Engineer: The target is pseudouridine-5'-phosphate glycosidase: MLEKYLDIHPEVAEAIANNRPVVALESTIISHGMPYPQNVETALKVEQTVRDAGAIPATIAIIKGRLTVGLTEEQVEFLGKEGLSVTKASRRDIPFIVAAGKTGATTVASTMILAAMAGIKVFATGGIGGVHRGAQQTFDISADLQELANTDVAVVCAGAKSILDLGLTREYLETFGVPVVGYQTDCLPAFYTRESDFSIDYRLDSSEAIATALNAKWGMGLKGGVVIANPIPEQYAMPKADIDAAIAQALAEAEQQGVGGKESTPFLLARVCELTGGNSLDSNIQLVLNNARLASGIARDLCAE

The starting minibinder has 74 residues: DERQRFQAFAFEMENILEILVANDSEYAELIIDAFEEYLEDQRENVFPDLDEFFEEKGSAVEELREEWRRRQAR

Predicted complex (target, then binder):
């Protein structure tokens, strides 16, 4: 009865039917990430990266009431232009967006749900949600963590952003038995940084080893997903020391040039952005591309087994 | 397009601030204050038609400031 609600792009459906590798991709990066047209360009580049790595990309969203696995280029463009007006859709939103015939951009949680409905086992994203700081009082915990506990999708990501409470995020995942695998790393990456103070559960150094573990988990009927933590490539990391140095340099340049008054704020911000290489957007893109490549390798190895 | 460049720049600054706050950078409050001032100027004098964008960025900056203050009180 999923056909009543679910549209799978023919290319994706054919790949699944023929045991060919497919990688799910989320749509919130399109509508709630970079501005148009960079958001569309990035989404298409991530899809091409999956193809170049030998897998079929399936960007996932809810389009005008339809659960949609494998967006067309026109649908990606539509989401990119709609931008922030698109509802950010998690598990609780799905039935109401569908019932209202509306459009939703899928979070990690809802992307996992729709991927699983289509039979896709691997999902590449930038980072997962987590436990927000202060959640002891607010209970502000991302639905992503509950979905990881319950839905059989491996999520390849650069960890979670360091503004989240990474310690409580790890504790939550541990309580629900969600493995956190470090790809060629011994610690949990924190999105733009390769390291954090927090450990992972198991280090695995190849997509083959990861695929073997995933097949064992799901072959034994152990439900739920796995976090595959893949650090941002070192050349694109944004360590604190580099950013602090850029700010210090920008302040020194403002003093040297005698910049003051209303010109000082625009000068400072522009120089900080330039001295960090203008690369925070590029670092975000490269982080996602890196995860897409690994996810594609894992998907290929799952199909080979 | 100048609007698109502004929005891209605002996105980059938000990412930088997230890193500064999360790492307890001595520059976090300075850049938060500068970015907030910049956003107010851009809203008032350059892009009066981007209300939704400015509300979103304003909320993000306030959340970062609140988190910064929590981290400094520890």
């Amino acid at each position: 009865m999923l056909e009543k609600y679910l549209d799978i792009h023919p290319e994706v459906a054919e790949a699944i039917a023929n045991n060919r590798p497919v990688v799910a991709l989320e749509s919130t990066i399109i509508s709630h990430g970079m501005p148009y047209p960079q958001n569309v360009e990035t989404a298409l580049k991530v899809e091409q990266t999956v193809r170049d790595a030998g897998a079929i990309p399936a960007t996932i969203a809810i389009i005008k009431g339809r659960l949609t696995v494998g967006l067309t280029e026109e649908q990606v463009e539509f989401l990119g232009k709609e931008g922030l007006s698109v509802t950010k859709a998690s598990r609780r939103d799905i039935p109401f967006i569908v019932a209202a015939g509306k459009t939703g951009a899928t979070t990690v949680a809802s992307t996992m749900i729709l991927a699983a409905m289509a039979g896709i086992k691997v999902f590449a994203t930038g980072g997962i949600g987590g436990v927000h700081r202060g959640a002891q009082q607010t209970f502000d915990i991302s639905a992503d963590l509950q979905e990881l506990a319950n839905t059989d999708v491996a999520v390849v990501c650069a960890g979670a952003k360091s503004i989240l409470d990474l310690g409580l995020t790890r504790e939550y995942l541990e309580t629900f038995g969600v493995p956190v695998v470090g790809y060629q790393t011994d610690c949990l990456p924190a999105f733009y940084t390769r390291e954090s103070d927090f450990s992972i559960d198991y280090r695995l150094d190849s997509s083959e080893a990861i695929a073997t573990a995933l097949n064992a988990k799901w072959g034994m009927g152990l439900k739920g997903g796995v976090v595959i933590a893949n650090p941002i490539p070192e050349q694109y990391a944004m360590p604190k020391a580099d950013i602090d140095a850029a700010i210090a340099q920008a302040l020194a340049e403002a003093e040297q040039q005698g910049v003051g008054g209303k010109e000082s704020t625009p000068f400072l911000l522009a120089r900080v952005c330039e001295l960090t290489g203008g690369n925070s957007l590029d670092s975000n893109i490269q982080l996602v591309l890196n995860n897409a490549r690994l996810a594609s390798g894992i998907a290929r190895d799952l199909c080979a087994e | 397009d100048e609007r698109q460049r502004f929005q891209a720049f605002a996105f980059e600054m938000e990412n930088i601030l997230e890193i500064l706050v999360a790492n307890d950078s001595e520059y976090a409050e300075l850049i938060i204050d500068a970015f907030e001032e910049y956003l107010e100027d851009q809203r008032e004098n350059v892009f009066p038609d981007l209300d939704e964008f400015f509300e979103e960025k304003g909320s993000a900056v306030e959340e970062l400031r609140e988190e910064w203050r929590r981290r400094q009180a520890r």

Where does it sit?

Analyst: Its first helix runs from target Met34 past Tyr192 to Ile243. The second covers target Ile247, Leu251 and Leu269, and the third reaches Leu84 and Ile163. All structures and effects on binding here are computed predictions, not measurements.

Engineer: Call the best design so far the template. What does the binder mutation A8F do?

Analyst: Computed binding goes up, making this the template. In helix 1, Ala8 only grazes target Pro35, whereas Phe8 rests against Met34, Pro35 and Leu84. Covering that hydrophobic patch probably explains the gain.

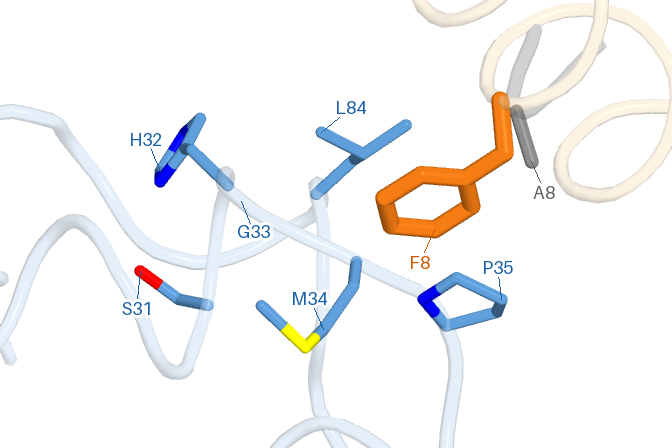
A8F beside target Met34, Pro35 and Leu84, with the old side chain gray, the new one orange and target residues blue. The close-ups each come from a single predicted structure, whose polar contacts are dashed; only those that persist from model to model count as bonds in the text.

Engineer: And N15H with Y27D?

Analyst: That design is predicted to bind far worse. Binder His15 gains a hydrogen bond to target Tyr192. In helix 2, however, Tyr27 covers target Asp244, Ile247, Ala248 and Leu251, while Asp27 retains only Ile247 and Leu251. A charge against those nonpolar residues may be costly, though neither mutation is tested alone.

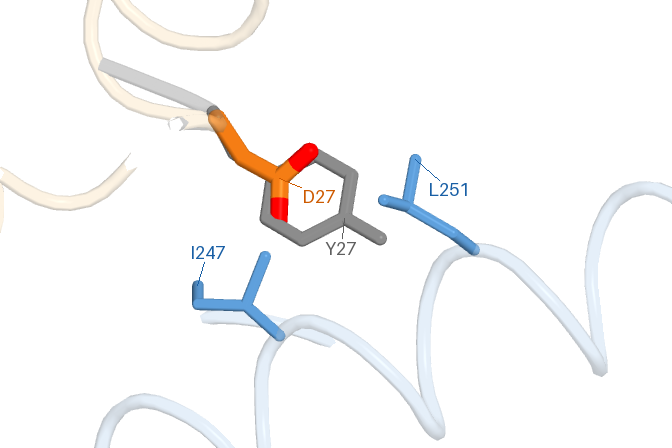
Y27D with target Ile247 and Leu251.

Engineer: What about F11Q, N23R and S25R?

Analyst: Computed binding drops sharply. Binder Arg23 hydrogen-bonds to the backbone of target Met238, and loop residue Arg25 replaces serine's hydrogen bond to target Asp244 with a salt bridge, but approaches the positive Lys240. Binder Gln11 loses phenylalanine's contact with target Leu84. Repulsion and lost packing could both contribute.

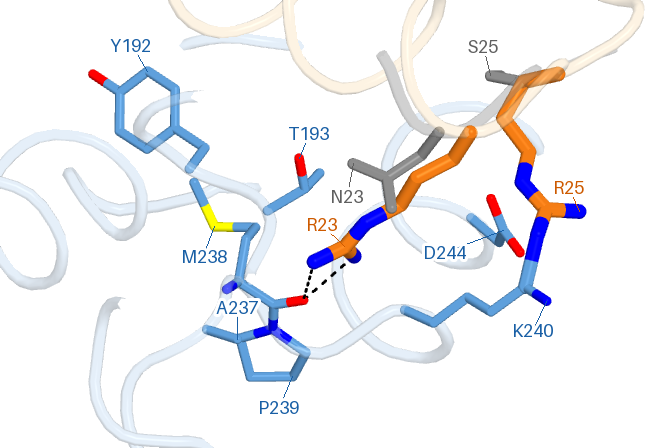
N23R and S25R near target Met238, Lys240 and Asp244.

Engineer: How do F8M, E12I and N15V fare?

Analyst: The design is predicted to bind better and becomes the template. Binder Met8 keeps target Met34 and Pro35, trading Leu84 for Gln38 and Leu281. Ile12 stays on target Cys273 and adds Gly277. Val15 settles against target Tyr192, Ser280 and Asn284, where asparagine makes little contact. A more hydrophobic face on helix 1 plausibly helps, but the credit belongs to the group.

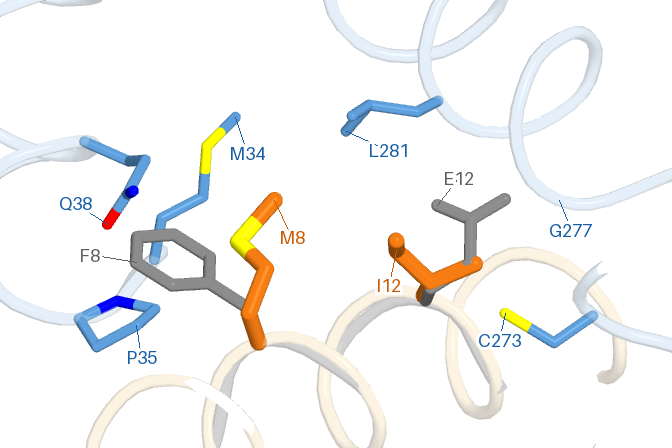
F8M and E12I among target Met34, Pro35, Gln38, Cys273, Gly277 and Leu281.

Engineer: What happens with F35L and E37K?

Analyst: Computed binding holds level, so the template stays. In helix 2, either side chain at position 35 only brushes target Leu269. Lys37 gives up glutamate's hydrogen bond to target Thr265, suggesting that bond is dispensable.

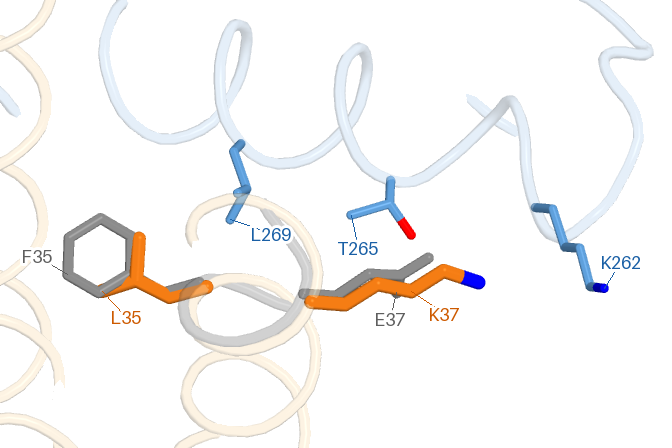
E37K and F35L near target Lys262, Thr265 and Leu269.

Engineer: And Q4E, M8D and I12E?

Analyst: Predicted binding is far worse. Binder Glu4 loses glutamine's hydrogen bond to target Gln38, and Asp8 hardly reaches the patch methionine covers. Glu12 forms hydrogen bonds with target Ser280, without rescuing the design. Three added acids probably suit this largely nonpolar surface poorly.

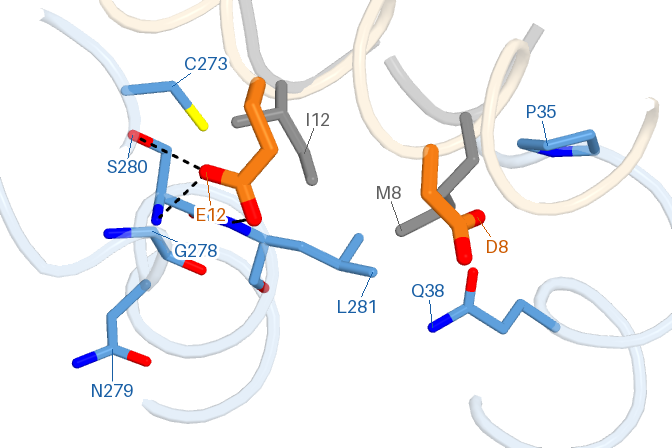
I12E and M8D with target Pro35, Gln38, Cys273 and Ser280.

Engineer: What does M13L do alone?

Analyst: It leaves computed binding about the same and is not kept. Met13, in helix 1, touches target Leu269 and Val272. Leucine keeps only Leu269, which seems sufficient.

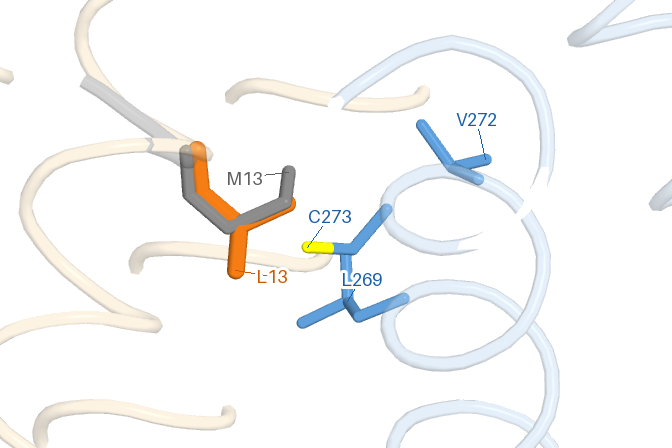
M13L beside target Leu269, Val272 and Cys273.

Engineer: And E56Y?

Analyst: The design is predicted to bind about as well as the template, which stays. In helix 3, Glu56 skims target His32, Leu84 and Lys88. Tyrosine lies against the first two and hydrogen-bonds to Lys88 and the His32 backbone. The contacts don't explain why no gain follows.

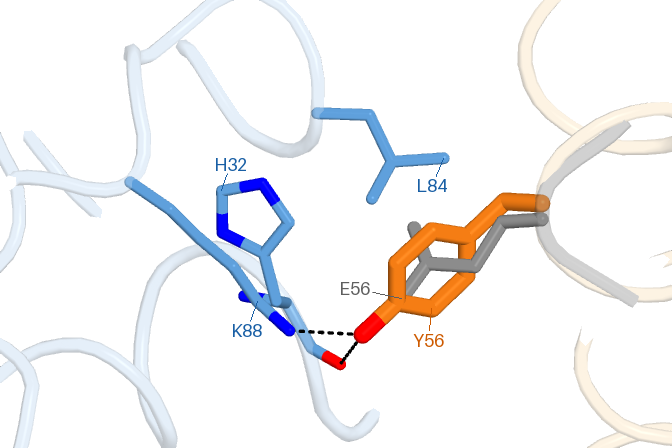
E56Y with target His32, Leu84 and Lys88.

Engineer: What about A22G?

Analyst: Computed binding is essentially unchanged, and alanine stays. Both residues sit late in helix 1, at the fringe of target Ser162 and Thr193, so the methyl group probably contributes little.

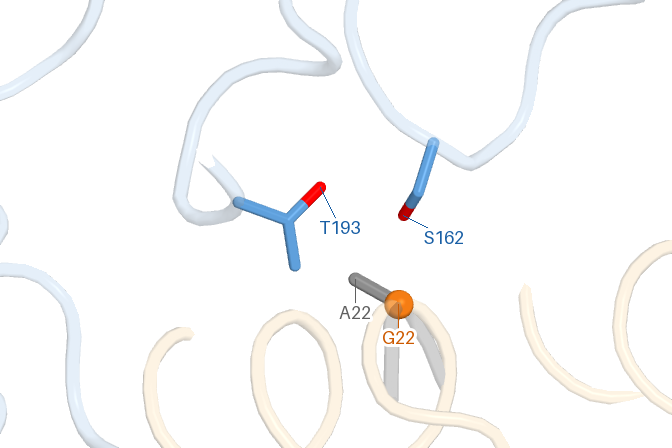
A22G near target Ser162 and Thr193.

Engineer: How about I31F with F35Y?

Analyst: Computed binding goes down. Binder Ile31 fits against target Ile247 and Leu268, while Phe31 meets Leu269 and Val272 instead. Binder position 35 remains marginal to the interface. The ring at 31 may fit less well than a compact branched side chain, though the pair leaves the cause uncertain.

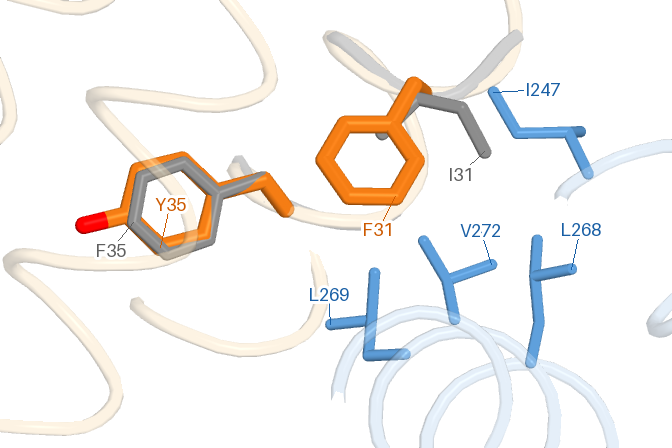
I31F and F35Y among target Ile247, Leu268, Leu269 and Val272.

Engineer: And I19F?

Analyst: There is no clear change in predicted binding, so isoleucine remains. Binder Phe19 keeps target Tyr192, Met238 and Ile243, exchanging Ser280 for Pro239 and Lys240. Meanwhile, binder Glu18 loses its hydrogen bond to target Tyr192. Gains and losses may cancel.

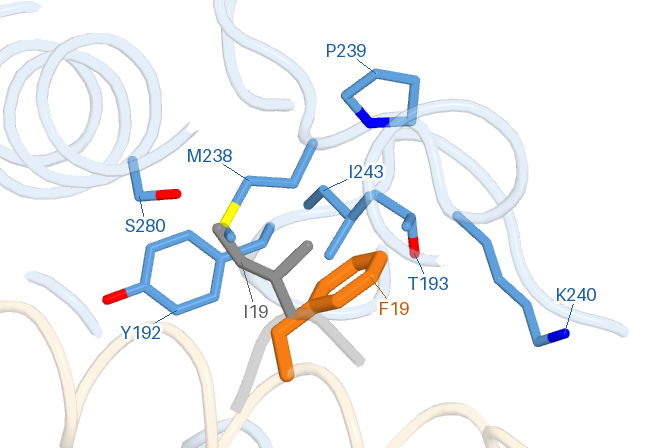
I19F with target Tyr192, Met238, Pro239, Lys240 and Ile243.

Engineer: What do F11I, A34V and R71Q give?

Analyst: A design predicted to bind much worse. Binder Phe11 spans target Gly33, Met34, Leu281 and Asn284, but isoleucine reaches only Met34. Val34 adds target Thr265 and Leu268, and Gln71 hydrogen-bonds to target Arg133. Both designs replacing Phe11 fall steeply, which suggests its ring matters, although each carries other mutations.

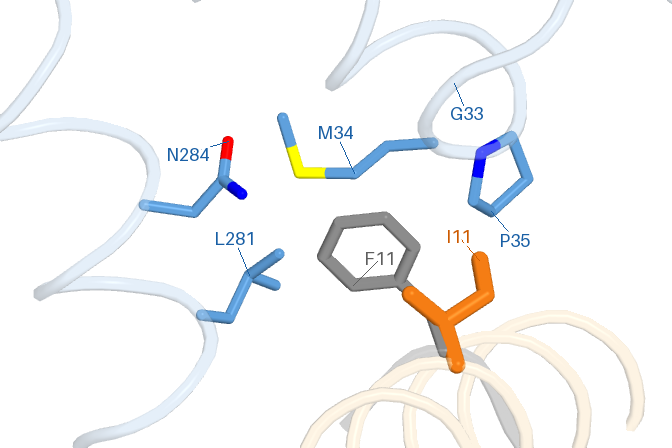
F11I beside target Gly33, Met34, Leu281 and Asn284.

Engineer: And Y38N, E63Q and E67D?

Analyst: Computed binding stays about where it is, and none is adopted. Binder positions 38 and 63 still touch target Leu269 and Ile163, respectively. Asp67 adds a salt bridge to target Arg133 and a hydrogen bond to Ser162. Such polar contacts may only repay the cost of displacing water.

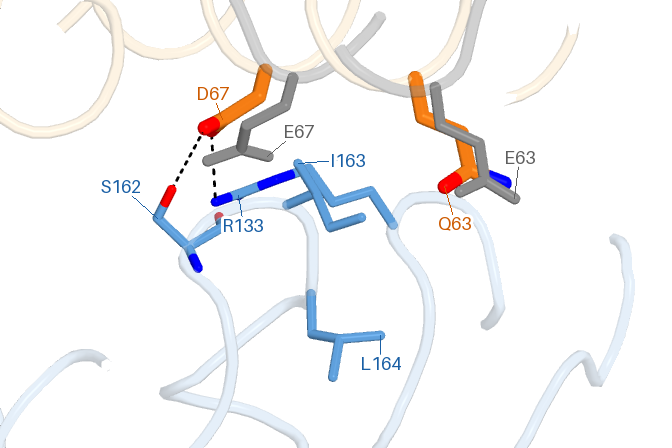
E67D and E63Q near target Arg133, Ser162 and Ile163.

Engineer: What about E18W with K57A?

Analyst: Computed binding rises, and both mutations enter the template. Binder Trp18 gives up glutamate's hydrogen bond to target Tyr192 but lies against both Tyr192 and Lys161. Position 57, in helix 3, has no lasting target contact before or after. The broad ring's packing is a plausible cause, but its effect is not isolated.

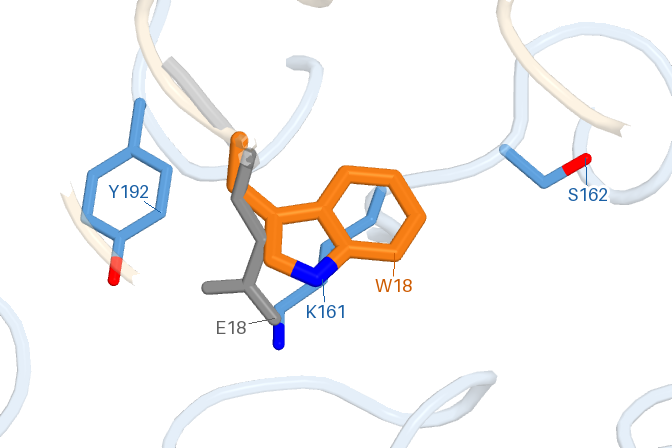
E18W with target Lys161, Ser162 and Tyr192.

Engineer: Which design is best overall?

Analyst: The one carrying A8M, E12I, N15V, E18W and K57A. It is predicted to bind far better than the start, with a confidently modelled interface: DERQRFQMFAFIMEVILWILVANDSEYAELIIDAFEEYLEDQRENVFPDLDEFFEEAGSAVEELREEWRRRQAR

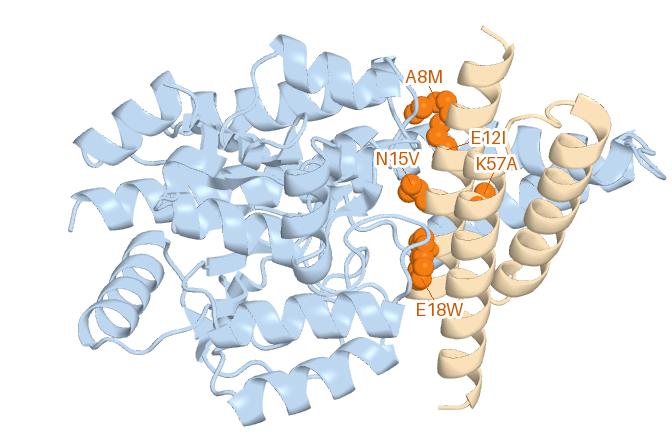
The final complex, with the target pale blue, the binder pale orange and side chains that differ from the start as orange spheres.

Engineer: So what does this target want from a binder?

Analyst: The predictions favor a continuous hydrophobic face on helix 1. That means methionine or phenylalanine at 8 and phenylalanine at 11 around target Met34, isoleucine at 12 against target Cys273, and valine at 15, tryptophan at 18 and isoleucine or phenylalanine at 19 around target Tyr192. On helix 2, they favor keeping Tyr27 and Ile31 against target Ile247. Most of these preferences are inferred from grouped mutations.

Extra polar contacts from helix 3 bring no clear computed gain. The predictions argue against designs that put aspartate at binder position 8 or 27, remove the ring at 11, add a ring at 31, or place a positive charge beside target Lys240.